# Engineering a Nanobody Against a DUF5329 Family Protein

The target, a DUF5329 family protein from Desulfocapsaceae: MKVFLLSLIFFATTTTNLAASENRANEEIDYLLNYISESGCTFIRNGKEYPSTKAAEHLQYKYGKVKNRIPDADTFIAKIASASSITRKQYEVQCGDERLPSGKWLKDALESFRLESRHS

The starting nanobody: QVQLQESGGGLVQAGGSLRLSCAASGRTLGLYNMGWFRQAPGKEREFVATIRWITGKTYYTDSVKGRFTISRDNAKNTVYLQMNSLKPDDTAVYYCAAARLGSTSKFEPSEAKYWGQGTQVTVSS

The site on the target combined a helical surface, including Tyr31, Tyr35, Glu38, Ser39 and Trp105, with a strand-and-loop segment carrying Cys95, Asp97 and Glu98. Initially, binder Leu31, Ile54 and Leu101 lay against target Tyr35, while binder Arg52, Lys57 and Tyr59 made polar contacts with target Glu98.

Structures and binding effects alike were computed here, not measured. Numbering runs sequentially along each chain rather than following an antibody scheme, and CDR1 to CDR3 are the nanobody's binding loops. All substitutions were made in the working design, the best binder up to that round.

## Round 1: Tyr59 and Thr104

For glutamine in place of Tyr59 and leucine in place of Thr104, the prediction was that binding went sharply down. In CDR2, Tyr59 had hydrogen-bonded to target Glu98, while Thr104 in CDR3 had only grazed target Gly96. The variant could not be placed reliably on the target, and neither substitution could be blamed alone. Both were dropped.

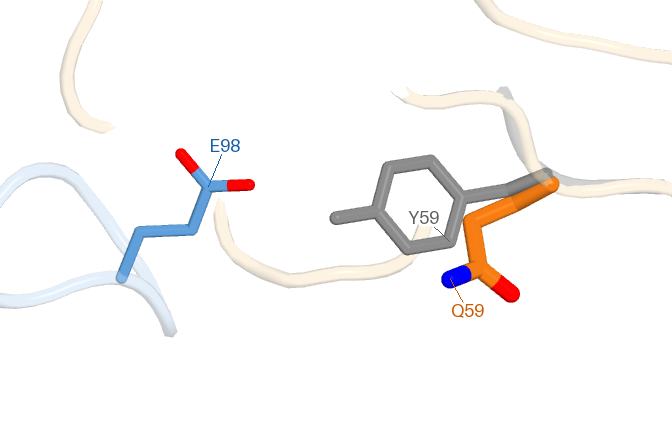
Glutamine (orange) in place of Tyr59 (gray), with target Glu98 (blue) and the variant overlaid on the earlier pose. Only one of the repeated predictions is pictured each time, with dashes for its possible hydrogen bonds; the text goes by what most predictions agree on, which may be fewer bonds.

## Round 2: Arg27

If asparagine was introduced in place of Arg27, binding was expected to weaken greatly. This CDR1 arginine had no persistent partner on the target, and the variant had no dependable pose, so the contacts did not explain the loss. Arg27 stayed.

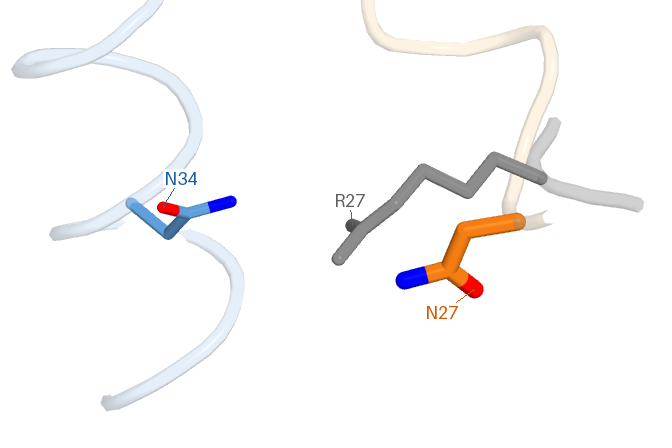
Asparagine in place of Arg27, with target Asn34.

## Round 3: Gly30

Computed for serine in place of Gly30: tighter binding. The CDR1 glycine had merely brushed target Tyr35, whereas serine formed a hydrogen bond with target Tyr31. Adding a polar contact with very little bulk plausibly accounted for the gain. Ser30 entered the working design.

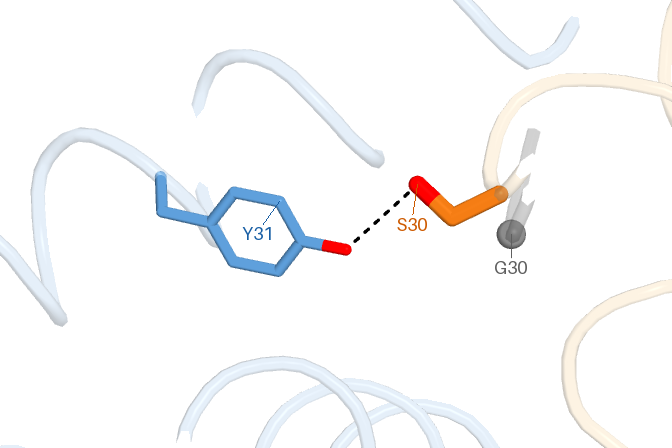
Serine in place of Gly30, with target Tyr31.

## Round 4: Ser105

With lysine in place of Ser105, predicted binding came out weaker than for the working design. The CDR3 serine had held target Asp97 through hydrogen bonds, one involving backbone, but lysine only rested against it. A complementary charge on a long, flexible side chain apparently could not replace those short-range bonds. Lysine was rejected.

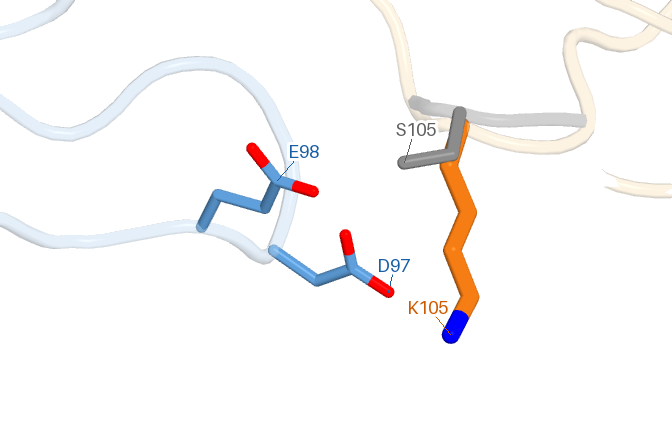
Lysine in place of Ser105, with target Asp97 and Glu98.

## Round 5: Ser30

The call for tyrosine in place of Ser30 was a steep fall in predicted binding. Tyrosine gave up the hydrogen bond to target Tyr31, instead lying against target Tyr31 and Tyr35 and hydrogen-bonding to target Asn34. The extra contacts did not help, perhaps because the large ring was awkward to accommodate. Ser30 remained.

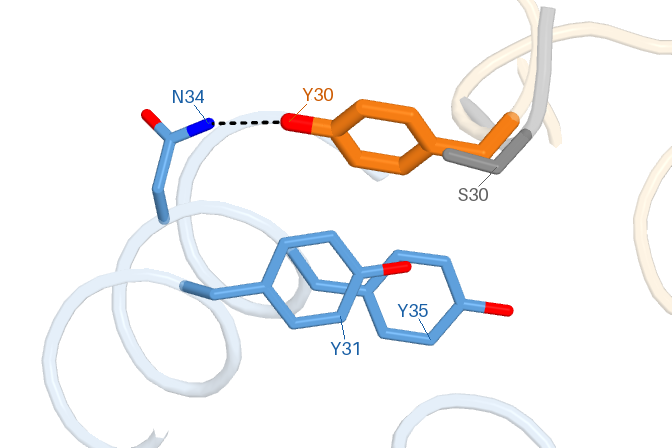
Tyrosine in place of Ser30, with target Tyr31, Asn34 and Tyr35.

## Round 6: Thr55 and Ser105

If the binder took serine in place of Thr55 and asparagine in place of Ser105, binding was predicted to improve. Position 55 in CDR2 had no lasting target contact before or after. Asn105 preserved the hydrogen bonds to target Asp97 and added packing against it, as suits a compact amide beside a carboxylate.

Elsewhere, binder Arg27 gained a salt bridge to target Glu38, and binder Arg100 and Thr104 settled against target Ser39 and Asp97, respectively. The credit could not be divided between the substitutions, and both were carried forward.

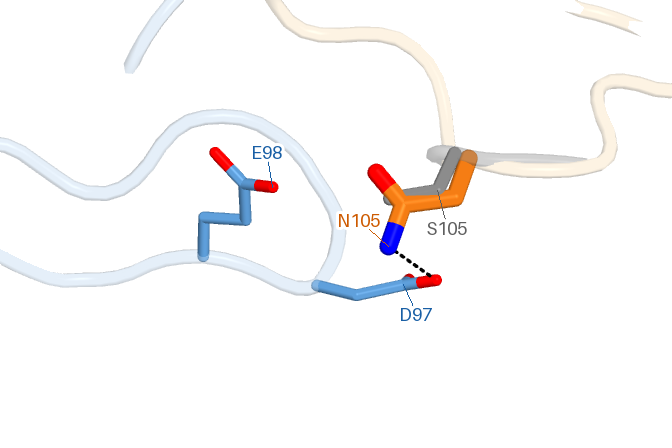
Asparagine in place of Ser105, with target Asp97 and Glu98.

## Round 7: Met34

Computation for isoleucine in place of Met34 gave essentially unaltered binding. Neither residue at this CDR1 position engaged the target steadily. Binder Ser30 gained a backbone hydrogen bond to target Tyr35, and binder Ile54 exchanged target Asp108, Ala109 and Ser112 for Cys95 and Leu100. These changes may have cancelled out, and Met34 was retained.

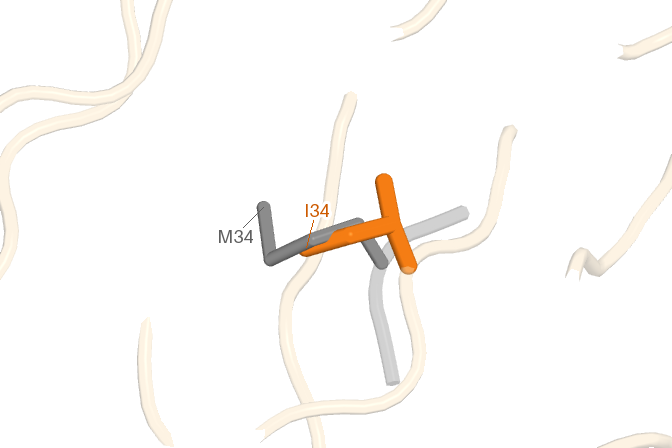
Isoleucine in place of Met34, with no target residue near enough to draw.

## Round 8: Ile54

With leucine in place of Ile54, modelled binding came out far weaker. The CDR2 isoleucine had nestled against target Tyr35, Asp108, Ala109 and Ser112, a patch that leucine only skimmed. The salt bridge to target Glu38 and some contacts with target Asp97 also disappeared. Since the two side chains are isomers, the position of the branch probably mattered. Ile54 stayed.

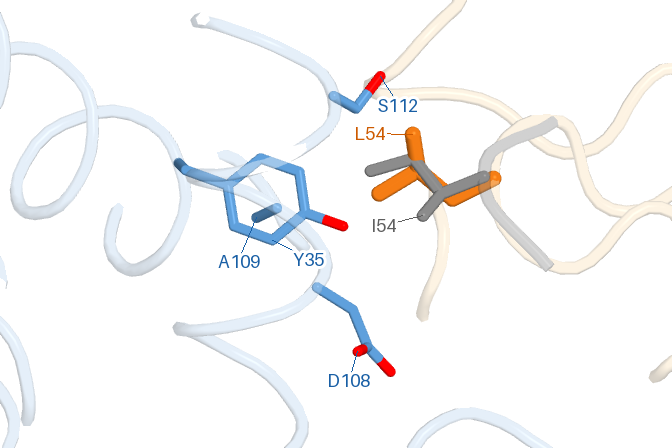
Leucine in place of Ile54, with target Tyr35, Asp108, Ala109 and Ser112.

## Round 9: Arg52 and Tyr59

For valine in place of Arg52 and methionine in place of Tyr59, the prediction put binding far down. Arg52 had formed a salt bridge with target Glu98 and a hydrogen bond to the backbone of target Cys95, while Tyr59 had also bonded to Glu98. In a different pose, valine met target Ser39 and methionine had no stable partner. Stripping these polar groups from CDR2 likely removed an anchor, and the pair was discarded.

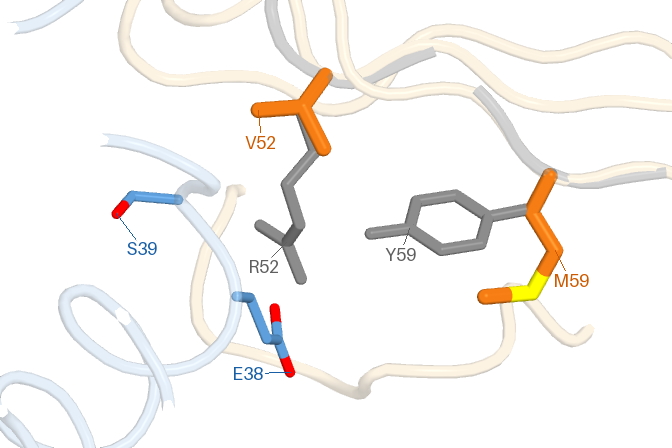
Valine in place of Arg52 and methionine in place of Tyr59, with target Glu38 and Ser39 and the old binder overlaid on the new pose.

## Round 10: Tyr59

If histidine stood in place of Tyr59, binding was expected to weaken. The hydrogen bond to target Glu98 vanished, possibly because histidine was too short to reach. Binder Lys57 lost its salt bridge to the same glutamate, and binder Ile54 lost some packing, although binder Leu101 gained contact with target Cys95. Tyr59 was kept.

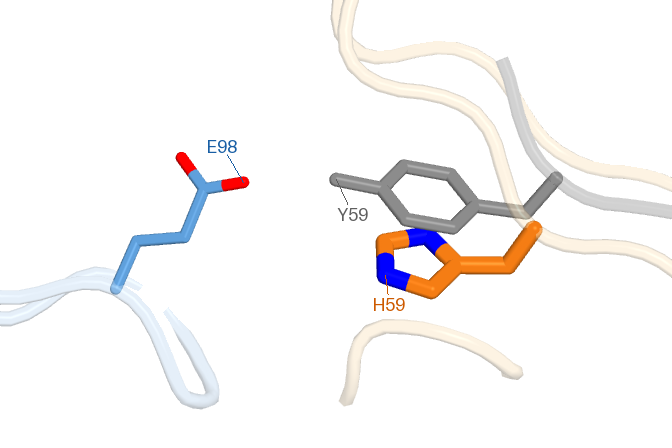
Histidine in place of Tyr59, with target Glu98.

## Round 11: Ser103

Computed for methionine in place of Ser103: much weaker binding. The CDR3 serine had made only glancing contact with target Cys95 and Gly96, and no reliable pose emerged for the variant. Crowding or a change in loop shape was possible, but the contacts could not settle the matter. Ser103 remained.

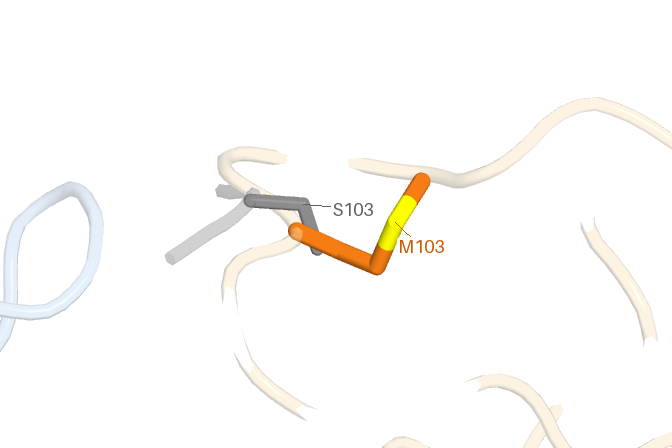
Methionine in place of Ser103, with no target residue near enough to draw.

## Round 12: Ser30

With tyrosine in place of Ser30, now in the updated working design, predicted binding came out weaker. The hydrogen bond to target Tyr31 gave way to simple packing against that residue. As in round 5, a small polar side chain seemed to fit better than a ring, and serine stayed.

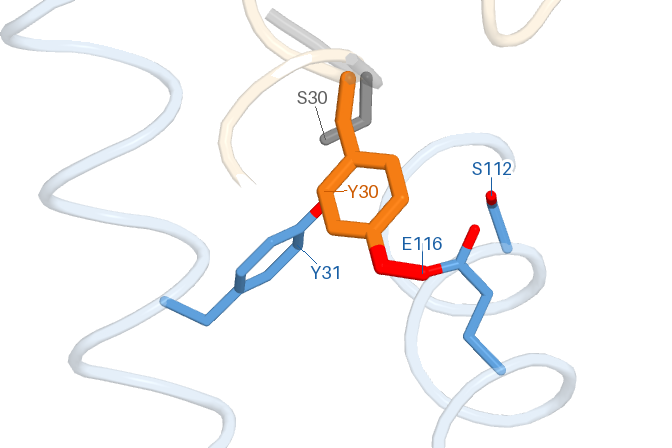
Tyrosine in place of Ser30, with target Tyr31, Ser112 and Glu116.

## Round 13: Arg100

The computed call for serine in place of Arg100 was that binding went down. The CDR3 arginine had hydrogen-bonded to the backbone of target Glu38 and leaned on target Ser39. Serine scarcely reached either, suggesting that length mattered. The pose also shifted, with binder Ser30 and Ile54 changing contacts as in round 7. Arg100 was retained.

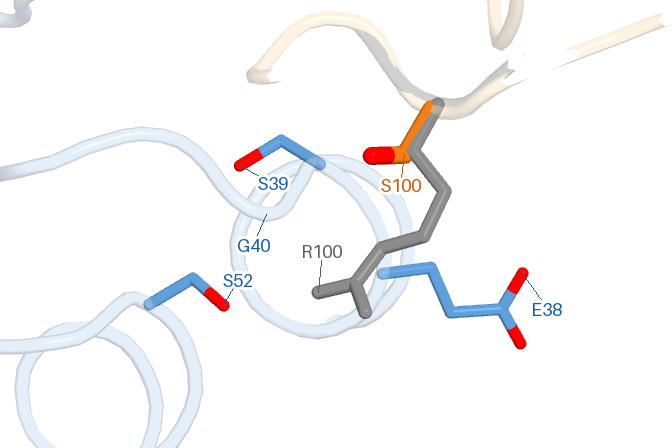
Serine in place of Arg100, with target Glu38, Ser39, Gly40 and Ser52.

## Round 14: Phe107

If proline was introduced in place of Phe107, binding was predicted to improve. Neither residue contacted the target consistently, but the pose shifted. Binder Arg27 left target Glu38 for Phe113, binder Ile54 left target Asp108 for Cys95, and binder Leu31 lost contact with target Glu38. Binder Ser30 gained a backbone hydrogen bond to target Tyr35. Proline restricts backbone rotation, so it may have acted indirectly by shaping CDR3. Pro107 joined the working design.

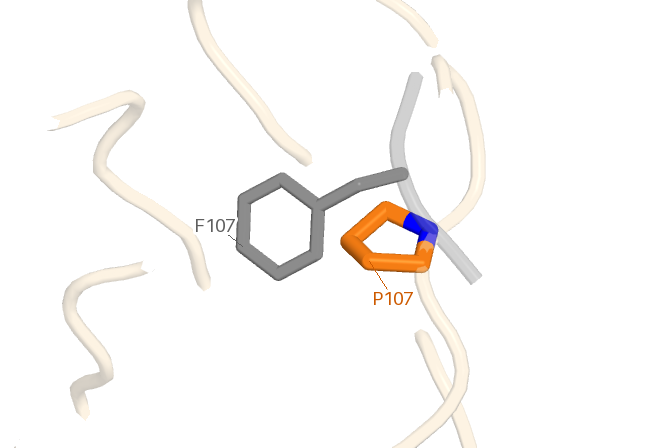
Proline in place of Phe107, with no target residue near enough to draw.

## Round 15: Arg100

Computation for glycine in place of Arg100 gave weaker binding. By now the arginine formed a salt bridge with target Glu38, besides bonding to its backbone and touching target Ser39. Glycine kept only a faint contact with that serine. As in round 13, a long, positive side chain appeared useful here, and Arg100 stayed.

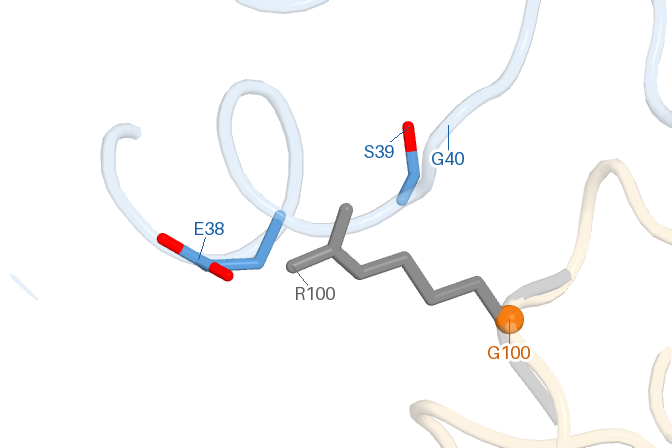
Glycine in place of Arg100, with target Glu38, Ser39 and Gly40.

## Round 16: Leu31

With phenylalanine in place of Leu31, modelled binding came out stronger than for the working design. The CDR1 leucine had lain against target Tyr35 alone, whereas phenylalanine reached target Tyr31 as well, its broad ring plausibly suiting this aromatic patch. The salt bridge to target Glu38 passed from binder Arg100 to binder Arg27, which left target Phe113. Phe31 was adopted.

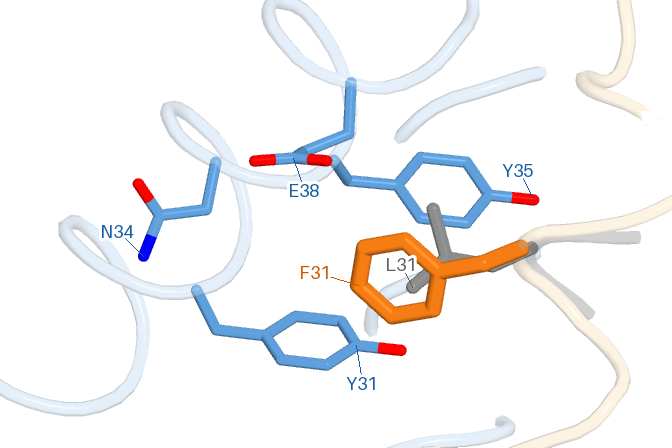
Phenylalanine in place of Leu31, with target Tyr31, Asn34, Tyr35 and Glu38.

## Round 17: Leu101

For valine in place of Leu101, the prediction was that binding fell. The CDR3 leucine had fitted among target Tyr35, Ser39, Cys95 and Trp105, with a backbone-to-backbone hydrogen bond to Ser39. Valine kept only the packing against Ser39 and was probably too short to fill the space. New contacts elsewhere, including a hydrogen bond from binder Ser30 to target Glu116, did not compensate. Leu101 remained.

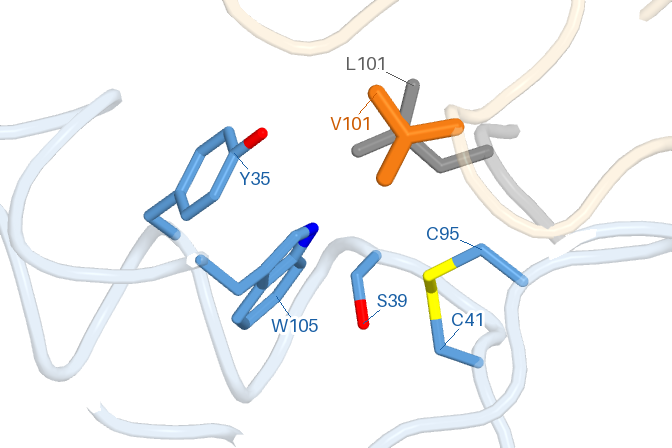
Valine in place of Leu101, with target Tyr35, Ser39, Cys41, Cys95 and Trp105.

## Round 18: Phe31

If asparagine stood in place of Phe31, binding was expected to stay about the same. Asparagine still rested on target Tyr35 and replaced packing against target Tyr31 with a hydrogen bond, apparently an even trade. The salt bridge to target Glu38 returned from binder Arg27 to Arg100. With no clear gain, Phe31 was kept.

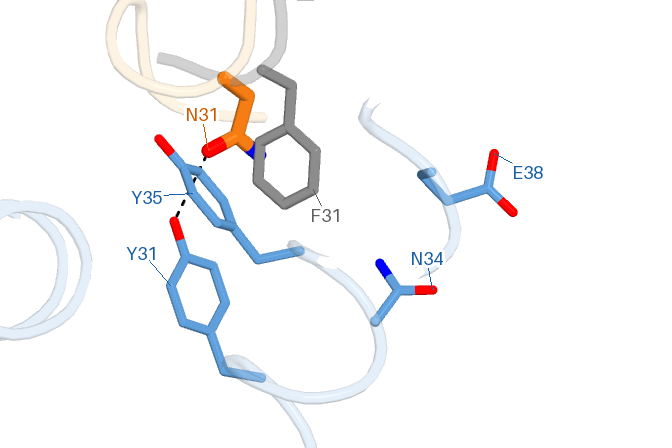
Asparagine in place of Phe31, with target Tyr31, Asn34, Tyr35 and Glu38.

## The final design and what the target favors

The best design came from round 16. It carried Ser30, Phe31, Ser55, Asn105 and Pro107, and was predicted to bind far better than the starting nanobody, through a confidently modelled interface.

Its sequence: QVQLQESGGGLVQAGGSLRLSCAASGRTLSFYNMGWFRQAPGKEREFVATIRWISGKTYYTDSVKGRFTISRDNAKNTVYLQMNSLKPDDTAVYYCAAARLGSTNKPEPSEAKYWGQGTQVTVSS

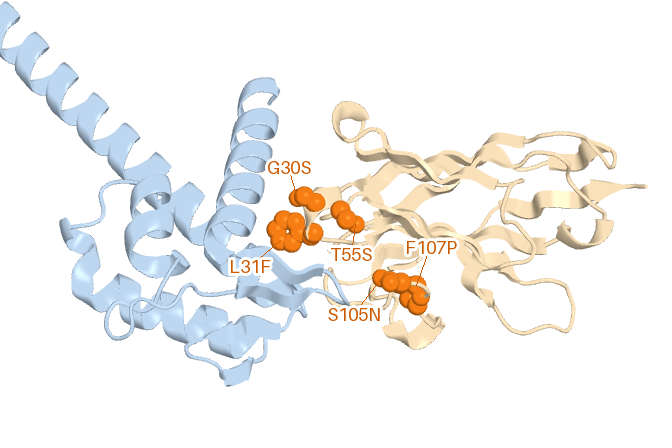
The final complex, with the target pale blue, the binder pale orange and the substituted side chains as orange spheres.

On the target's helical surface, the predictions favored closely fitted side chains. Binder Leu101 reached target Tyr35 and Trp105 and, with binder Gly102, paired its backbone with that of target Ser39. Binder position 54 preferred isoleucine, which finished against target Cys95, Leu100 and Trp105. Beside the target's tyrosines, CDR1 did best with a small serine at 30 and either phenylalanine or asparagine at 31.

At the target's acidic residues, the predictions favored well-placed hydrogen-bond donors: binder Arg27 and Arg100 near Glu38, Asn105 at Asp97, and Arg52 and Ser55 at Glu98, although Arg52, Ser55 and Asn105 were never tested singly. Binder Tyr59 and Pro107 were also favored when tested, though neither was among the final contacts.

The predictions argued against bulk at binder positions 30 and 103, lysine at 105, leucine at 54, shorter side chains at 27, 100 and 101, and removal of the CDR2 groups facing target Glu98.